The starting design was an antibody Fv modelled against bifunctional coenzyme PQQ synthesis protein C/D from Pseudonocardiaceae. All structures and binding outcomes here were computational judgments of a predicted interface, not measurements.

Target: MAKPKLRTGVRLTYDRTRETHVLLFPEGVLVPNATAAAVLGLCDGEATVEEITASLGERYSGVRTQEVVALLEKLADRQVVRWT

Starting design: VH: QVQLVQSGAEVKKPGASVKVSCKASGYSFLESSFNWVRQAPRQGLEWMGMIDPEDGDTRYAQKFKDRVTMTRDTSTSTVYMELSSLRSEDTAVYYCARFIAKPEGGRIEVYWGQGTLVTVSS VL: DIVMTQTPLSLSVTPGQPASISCRSSESLLGDEEMLGLYWYLHKPGQPPQLLIYLVSNLDSGVPDRFSGSGSGTDFTLKISRVEAEDVGVYYCMQTVEYPYTFGGGTKVEIK

Predicted starting complex, target first:
Amino acid sequence: MAKPKLRTGVRLTYDRTRETHVLLFPEGVLVPNATAAAVLGLCDGEATVEEITASLGERYSGVRTQEVVALLEKLADRQVVRWT
Amino acid sequence: QVQLVQSGAEVKKPGASVKVSCKASGYSFLESSFNWVRQAPRQGLEWMGMIDPEDGDTRYAQKFKDRVTMTRDTSTSTVYMELSSLRSEDTAVYYCARFIAKPEGGRIEVYWGQGTLVTVSS
Amino acid sequence: DIVMTQTPLSLSVTPGQPASISCRSSESLLGDEEMLGLYWYLHKPGQPPQLLIYLVSNLDSGVPDRFSGSGSGTDFTLKISRVEAEDVGVYYCMQTVEYPYTFGGGTKVEIK
Repeated sequence: MAKPKLRTGVRLTYDRTRETHVLLFPEGVLVPNATAAAVLGLCDGEATVEEITASLGERYSGVRTQEVVALLEKLADRQVVRWT
Repeated sequence: QVQLVQSGAEVKKPGASVKVSCKASGYSFLESSFNWVRQAPRQGLEWMGMIDPEDGDTRYAQKFKDRVTMTRDTSTSTVYMELSSLRSEDTAVYYCARFIAKPEGGRIEVYWGQGTLVTVSS
Repeated sequence: DIVMTQTPLSLSVTPGQPASISCRSSESLLGDEEMLGLYWYLHKPGQPPQLLIYLVSNLDSGVPDRFSGSGSGTDFTLKISRVEAEDVGVYYCMQTVEYPYTFGGGTKVEIK
């Protein structure tokens, strides 16, 4: 049902200073942990939260749906992610 | 070149409303948010809120939440800030500002409108 | 709300001498995911604010390298290695880590 998508102008990019990929958005930069980075990589407007959680469960142990939802709600509140 | 052009100065009485416009050019209108910042005489800068032009979503500072409305018109590439129930302490220069993240190099640029003086006096 | 406290409130500097401005946040600007959103502006009368530093330490295009920014957590610093007449104005820090975005109270820099 709900399908998260990165807002326009938000993108994962390489930060040469930190020598890692970061989430760049107009007002700032987020340096994601591994779980957050994996969630953000699946926020394409096509996958549901349930599908994202299932995909993470194939790669990471201990992924909880409620933690994925909480992360996405926080990012939506920051206008980094929107629901389609 | 990125440009933000604001509407002209206004003089208002207490209790009235004011609507300030900010017309954008030189960058995709929908691809970054617009922020509104004001400065009252002899005061610091104060963030009022922001609007995402893509869907019209807004965030307001609590101080202004009951009196401010921010809107956009995509057909004219213009955002608006309306402040109601004006008081003398709302006398300020009002700025629109735009943060633009560049896809290459991880840079952020910030562009400001020229400012709009709103004077509230009886 | 995150309160940004700037010190000093004003500086009077002999031309060519260094200046240092402190900005302290009431909460760490490093969240669980390391959010970076600390900016420095110079505001001169009759002009919009001018961006100097974005994301703690990066100089905006065209800003002289005598300006530098540093800091982490709650403590941030803007340094001017040699103050020139054109540097006169009020300096503000701003955080964009969480809403509402907030500015420091400003530091007025003048030439002696």

Numbering runs sequentially along each chain, and HC and LC mark the binder's heavy and light chains. Both converged on the target loop holding Pro26 and Glu27, with HC Phe99 and Ile108 packed against it and HC Ser33 hydrogen-bonded to the glutamate. On one flank, HC Asp52, Asp55 and Asp57 formed salt bridges with target Arg7. On the other, the first LC loop paired its backbone with target Val29 and Val31. Each mutant was compared with the reference, the best design up to that point.

The first mutant combined HC E54D, HC D57S and LC L36Y, and it came out ahead in the prediction. HC Asp54 kept the hydrogen bond to target Thr8 and added packing there. HC Ser57 exchanged the salt bridge to target Arg7 for a hydrogen bond and still reached Gln79. LC Tyr36 retained the backbone bond to target Val29 but lost the leucine's packing. No substitution could be credited alone, and all three were carried forward.

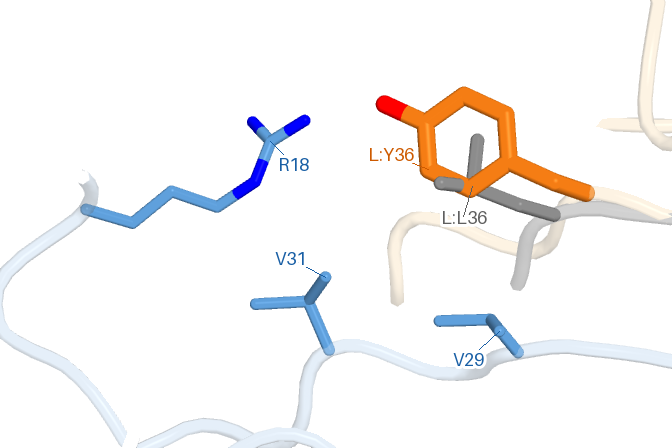
LC L36Y near target Arg18, Val29 and Val31, with the old side chain gray, the new one orange and target residues blue. In every panel, a dashed line is a polar contact in that particular model; the text goes by what most predictions agree on, which may be fewer bonds.

LC Y99F moved ahead in the prediction and became the reference. Like the tyrosine, the phenylalanine lay against target Arg78 and Gln79. The ring apparently supplied the useful contact, and the hydroxyl may have cost more to remove from water than it repaid.

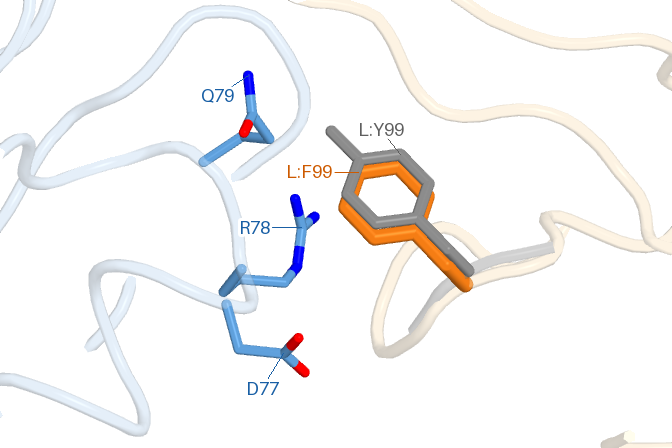
LC Y99F beside target Asp77, Arg78 and Gln79.

Together, HC L30Y, HC A101L and LC E34F fell far behind in the prediction. HC position 30 stayed peripheral. HC Leu101 added target Arg11 and Pro26 to the alanine's contacts, but HC Ser33 and Asn35 lost their hydrogen bonds to target Glu27, and HC Glu31 its salt bridge to Arg11. LC Phe34 also gave up the backbone pairing with target Val31. Extra packing seemed a poor exchange for these polar links.

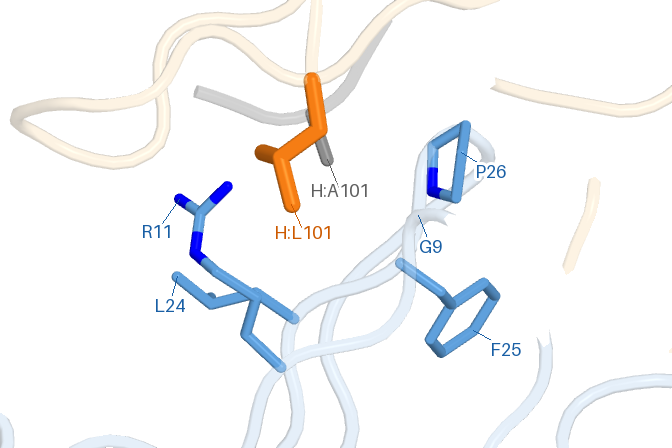
HC A101L among target Arg11, Leu24, Phe25 and Pro26.

Pairing HC S32L with HC P103L produced a large predicted setback. The serine had only grazed target Pro26, while the proline had rested on target Arg11. The mutant could not be placed reliably, so its contacts offered no explanation.

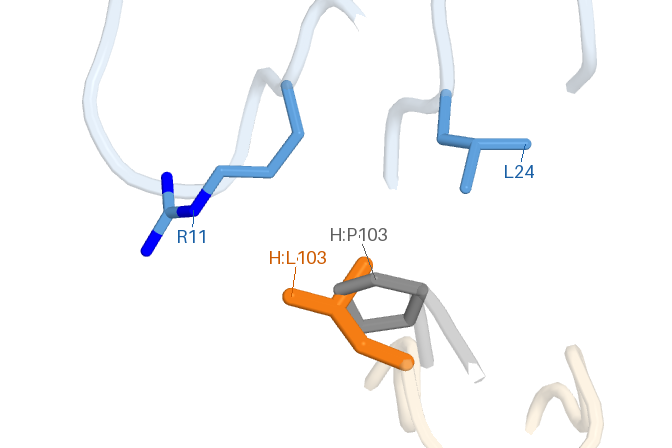
HC P103L with target Arg11 and Leu24.

HC N35Y, on its own, came out far behind in the prediction. The tyrosine still hydrogen-bonded to target Glu27, but HC Ser33 no longer did, and HC Ala101 and Ile108 lost packing on target Phe25 and Leu24, respectively. The large ring probably preserved its own bond at the expense of its neighbours' fit.

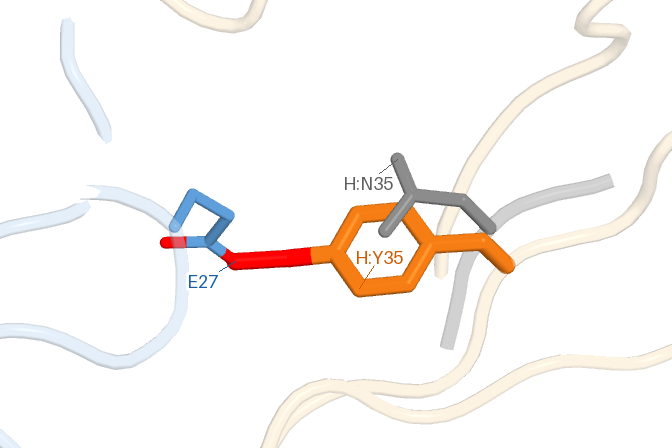
HC N35Y next to target Glu27.

The prediction put LC E33N behind the reference. Glutamate had formed a salt bridge with target Lys74. Asparagine kept the contact with target Leu30, touched Pro32 and bonded to the backbone of target Asn33, but these additions apparently did not replace the charge pair.

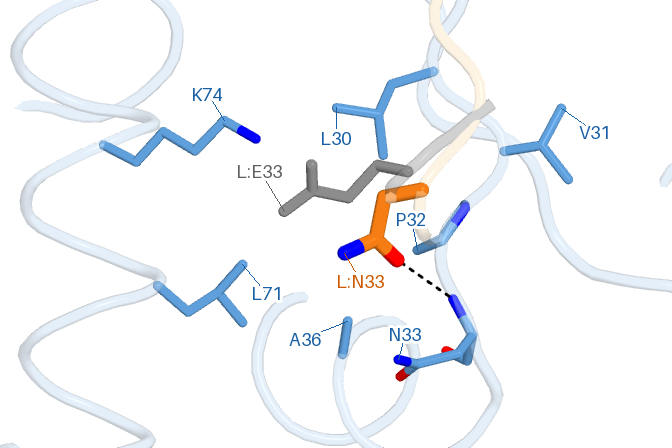
LC E33N near target Leu30, Pro32, Asn33 and Lys74.

A mutant carrying HC G106I and LC Y39I came out ahead in the prediction, and both substitutions entered the reference. Where glycine had scarcely reached the target, HC Ile106 packed against target Asp15. LC Ile39 lost the tyrosine's hydrogen bond to the backbone of target Glu27. The new packing may have outweighed that loss, although neither substitution was tested separately.

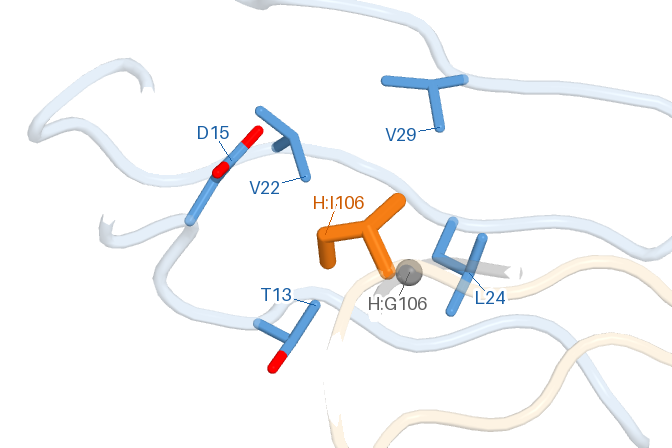
HC G106I with target Thr13, Asp15, Val22 and Leu24.

With HC R107Y and HC I108Y, the design slipped behind in the prediction. HC position 107 had little contact in either form. HC Tyr108 gained hydrogen bonds to the backbone of target Phe25 and Gly28 but lacked the isoleucine's packing on Glu27, and HC Ser33 and Ala101 each lost some packing. The ring may have been too bulky for this central site.

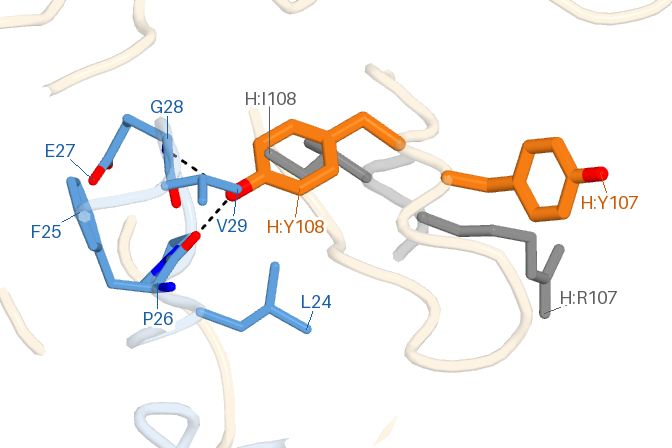
HC I108Y and R107Y with the target stretch from Leu24 to Val29.

LC F99H plus LC Y101L trailed the reference in the prediction. LC His99 kept the phenylalanine's contacts and added a hydrogen bond to target Arg78. However, LC Tyr101 had packed against target Glu27 and Arg78 and bonded to the latter, whereas leucine hardly reached Arg78. Losing the tyrosine was the likelier cause.

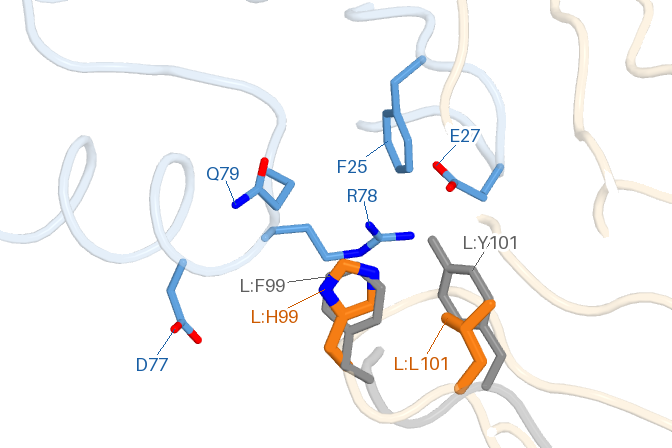
LC F99H and Y101L near target Glu27, Arg78 and Gln79.

The combination of HC A101V and LC Y101H landed far behind in the prediction. HC Val101 added contact with target Pro26 but lost the alanine's backbone hydrogen bond to target Arg11. LC His101 stayed on target Glu27 while letting go of Arg78. Either loss could have mattered.

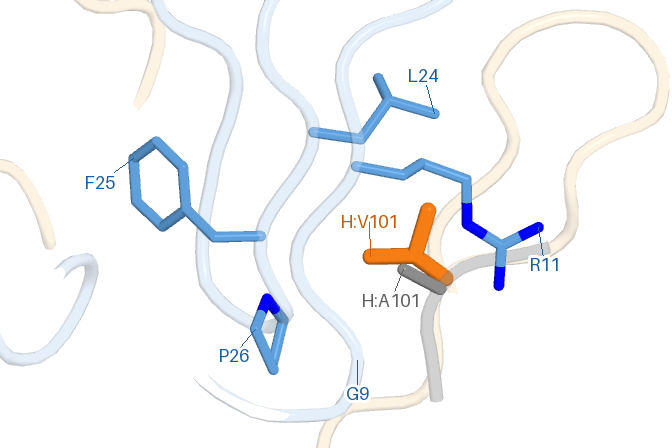
HC A101V beside target Arg11, Leu24, Phe25 and Pro26.

LC M35K, Y36E and L55M jointly finished behind in the prediction. LC Lys35 and Met55 kept their predecessors' contacts. LC Glu36 made a salt bridge with target Arg18, but the backbone pairing with Val29 disappeared, and HC Ile108 came away from target Leu24 and Pro26. A new charge pair seemingly could not compensate for the looser fit.

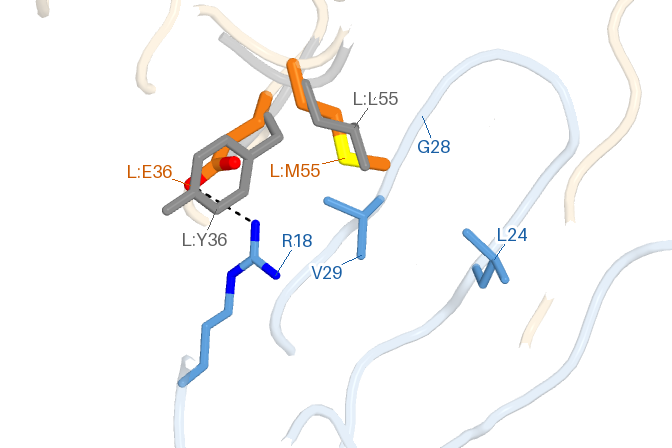
LC Y36E and L55M with target Arg18, Leu24, Gly28 and Val29.

Combining LC E98Q with LC F99Y left the design behind in the prediction. LC position 98 went from a glancing contact with target Arg78 to no consistent contact, while Tyr99 covered target Arg78 and Gln79 as phenylalanine had. These contacts explained little, but the result agreed with the earlier preference for phenylalanine.

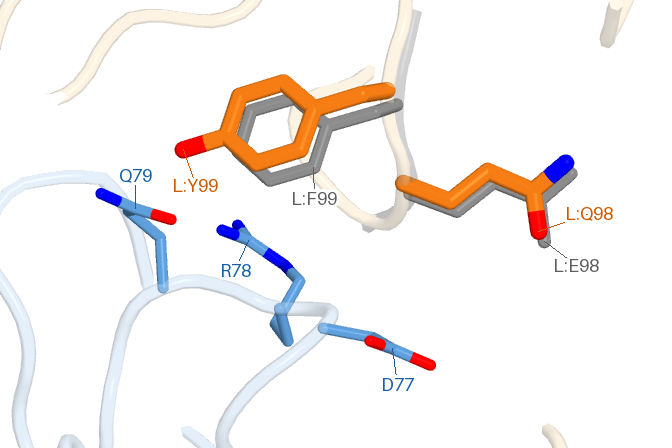
LC F99Y and E98Q near target Asp77, Arg78 and Gln79.

For HC R59L with LC T96K, the prediction placed the mutant far behind. HC Arg59 had bonded to the backbone of target Asp77, and LC Thr96 to target Glu27 and Arg78. No dependable binding arrangement emerged. Lost hydrogen bonds, or a long, positive lysine near target Arg78, were possible but unconfirmed causes.

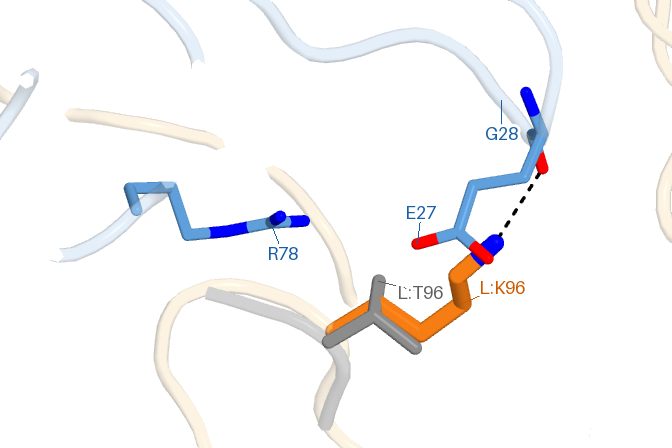
LC T96K near target Glu27, Gly28 and Arg78, with the old binder overlaid on the new pose.

The single substitution HC A101F came out far behind in the prediction. The ring touched target Arg11 and Leu24, but the backbone bond to Arg11 and the packing on Phe25 were gone, as was the bond from HC Asn35 to target Glu27. Alongside the mutants containing leucine and valine here, this suggested room for only a small side chain.

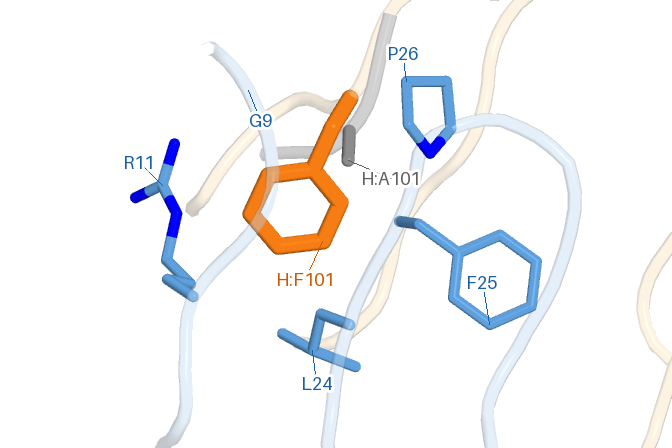
HC A101F among target Arg11, Leu24, Phe25 and Pro26.

LC Y36L with LC E98Q ran about level in the prediction, so the reference was retained. LC Leu36 kept the contact with target Arg18 and the backbone bond to Val29, adding packing on Val29, while LC Gln98 remained marginal. The backbone pairing perhaps mattered more than the choice between leucine and tyrosine.

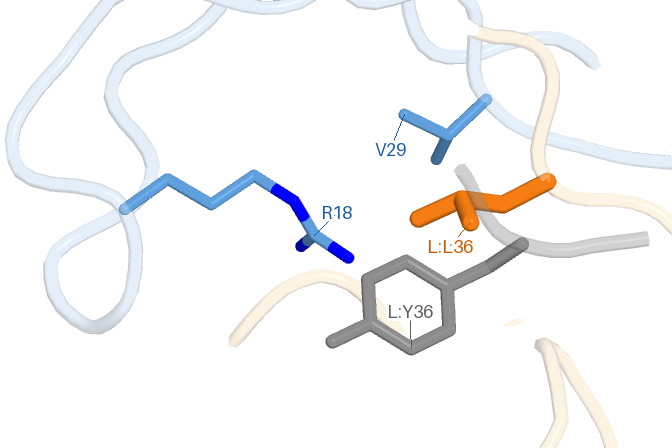
LC Y36L beside target Arg18 and Val29.

HC D54N and HC R59K together came out behind in the prediction. HC Asn54 engaged target Thr8 as aspartate had, and HC Lys59 preserved the arginine's contacts with target Asp77 and Gln79. The contacts therefore did not account for the decline.

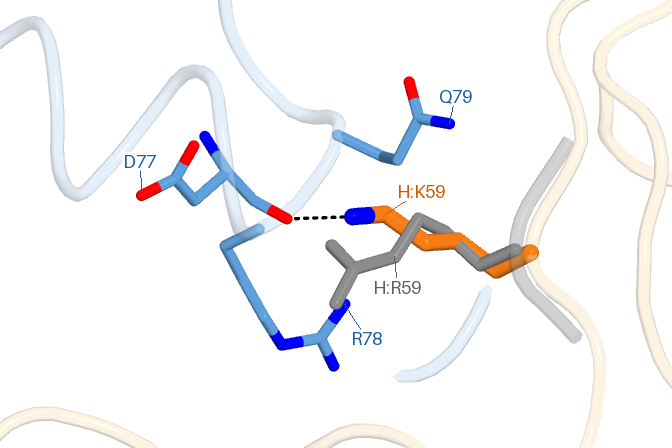
HC R59K near target Asp77, Arg78 and Gln79.

The best design overall carried HC E54D, D57S and G106I with LC L36Y, Y39I and Y99F. It stood far ahead of the start in the prediction, with a confidently modelled interface.

Final design: VH: QVQLVQSGAEVKKPGASVKVSCKASGYSFLESSFNWVRQAPRQGLEWMGMIDPDDGSTRYAQKFKDRVTMTRDTSTSTVYMELSSLRSEDTAVYYCARFIAKPEGIRIEVYWGQGTLVTVSS VL: DIVMTQTPLSLSVTPGQPASISCRSSESLLGDEEMYGLIWYLHKPGQPPQLLIYLVSNLDSGVPDRFSGSGSGTDFTLKISRVEAEDVGVYYCMQTVEFPYTFGGGTKVEIK

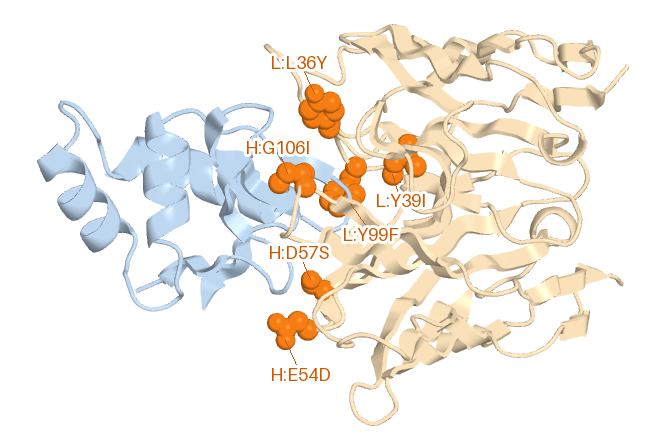
The final complex, with the target pale blue, the binder pale orange and side chains that differ from the start as orange spheres.

The predictions favored a close fit around target Leu24 to Gly28. That meant compact hydrogen-bond donors for target Glu27 at HC Ser33 and Asn35, hydrophobic packing from HC Phe99 and Ile108, and a small alanine at HC 101. Target Arg78 and Gln79 were best served by LC Phe99 and Tyr101, supported by LC Thr96 and HC Arg59.

On the flanks, the preferred design offered HC Asp52, Asp54, Asp55 and Ser57 to target Arg7 and Thr8, and HC Ile106 to target Asp15. It kept glutamate at LC 33, and either tyrosine or leucine at LC 36 maintained the backbone pairing with target Val29. The predictions disfavored added bulk at HC 35 and 101, as well as combinations that replaced HC Arg59, Pro103 or Ile108, or LC Thr96 or Tyr101. New contacts seldom helped when they came at the cost of this central network.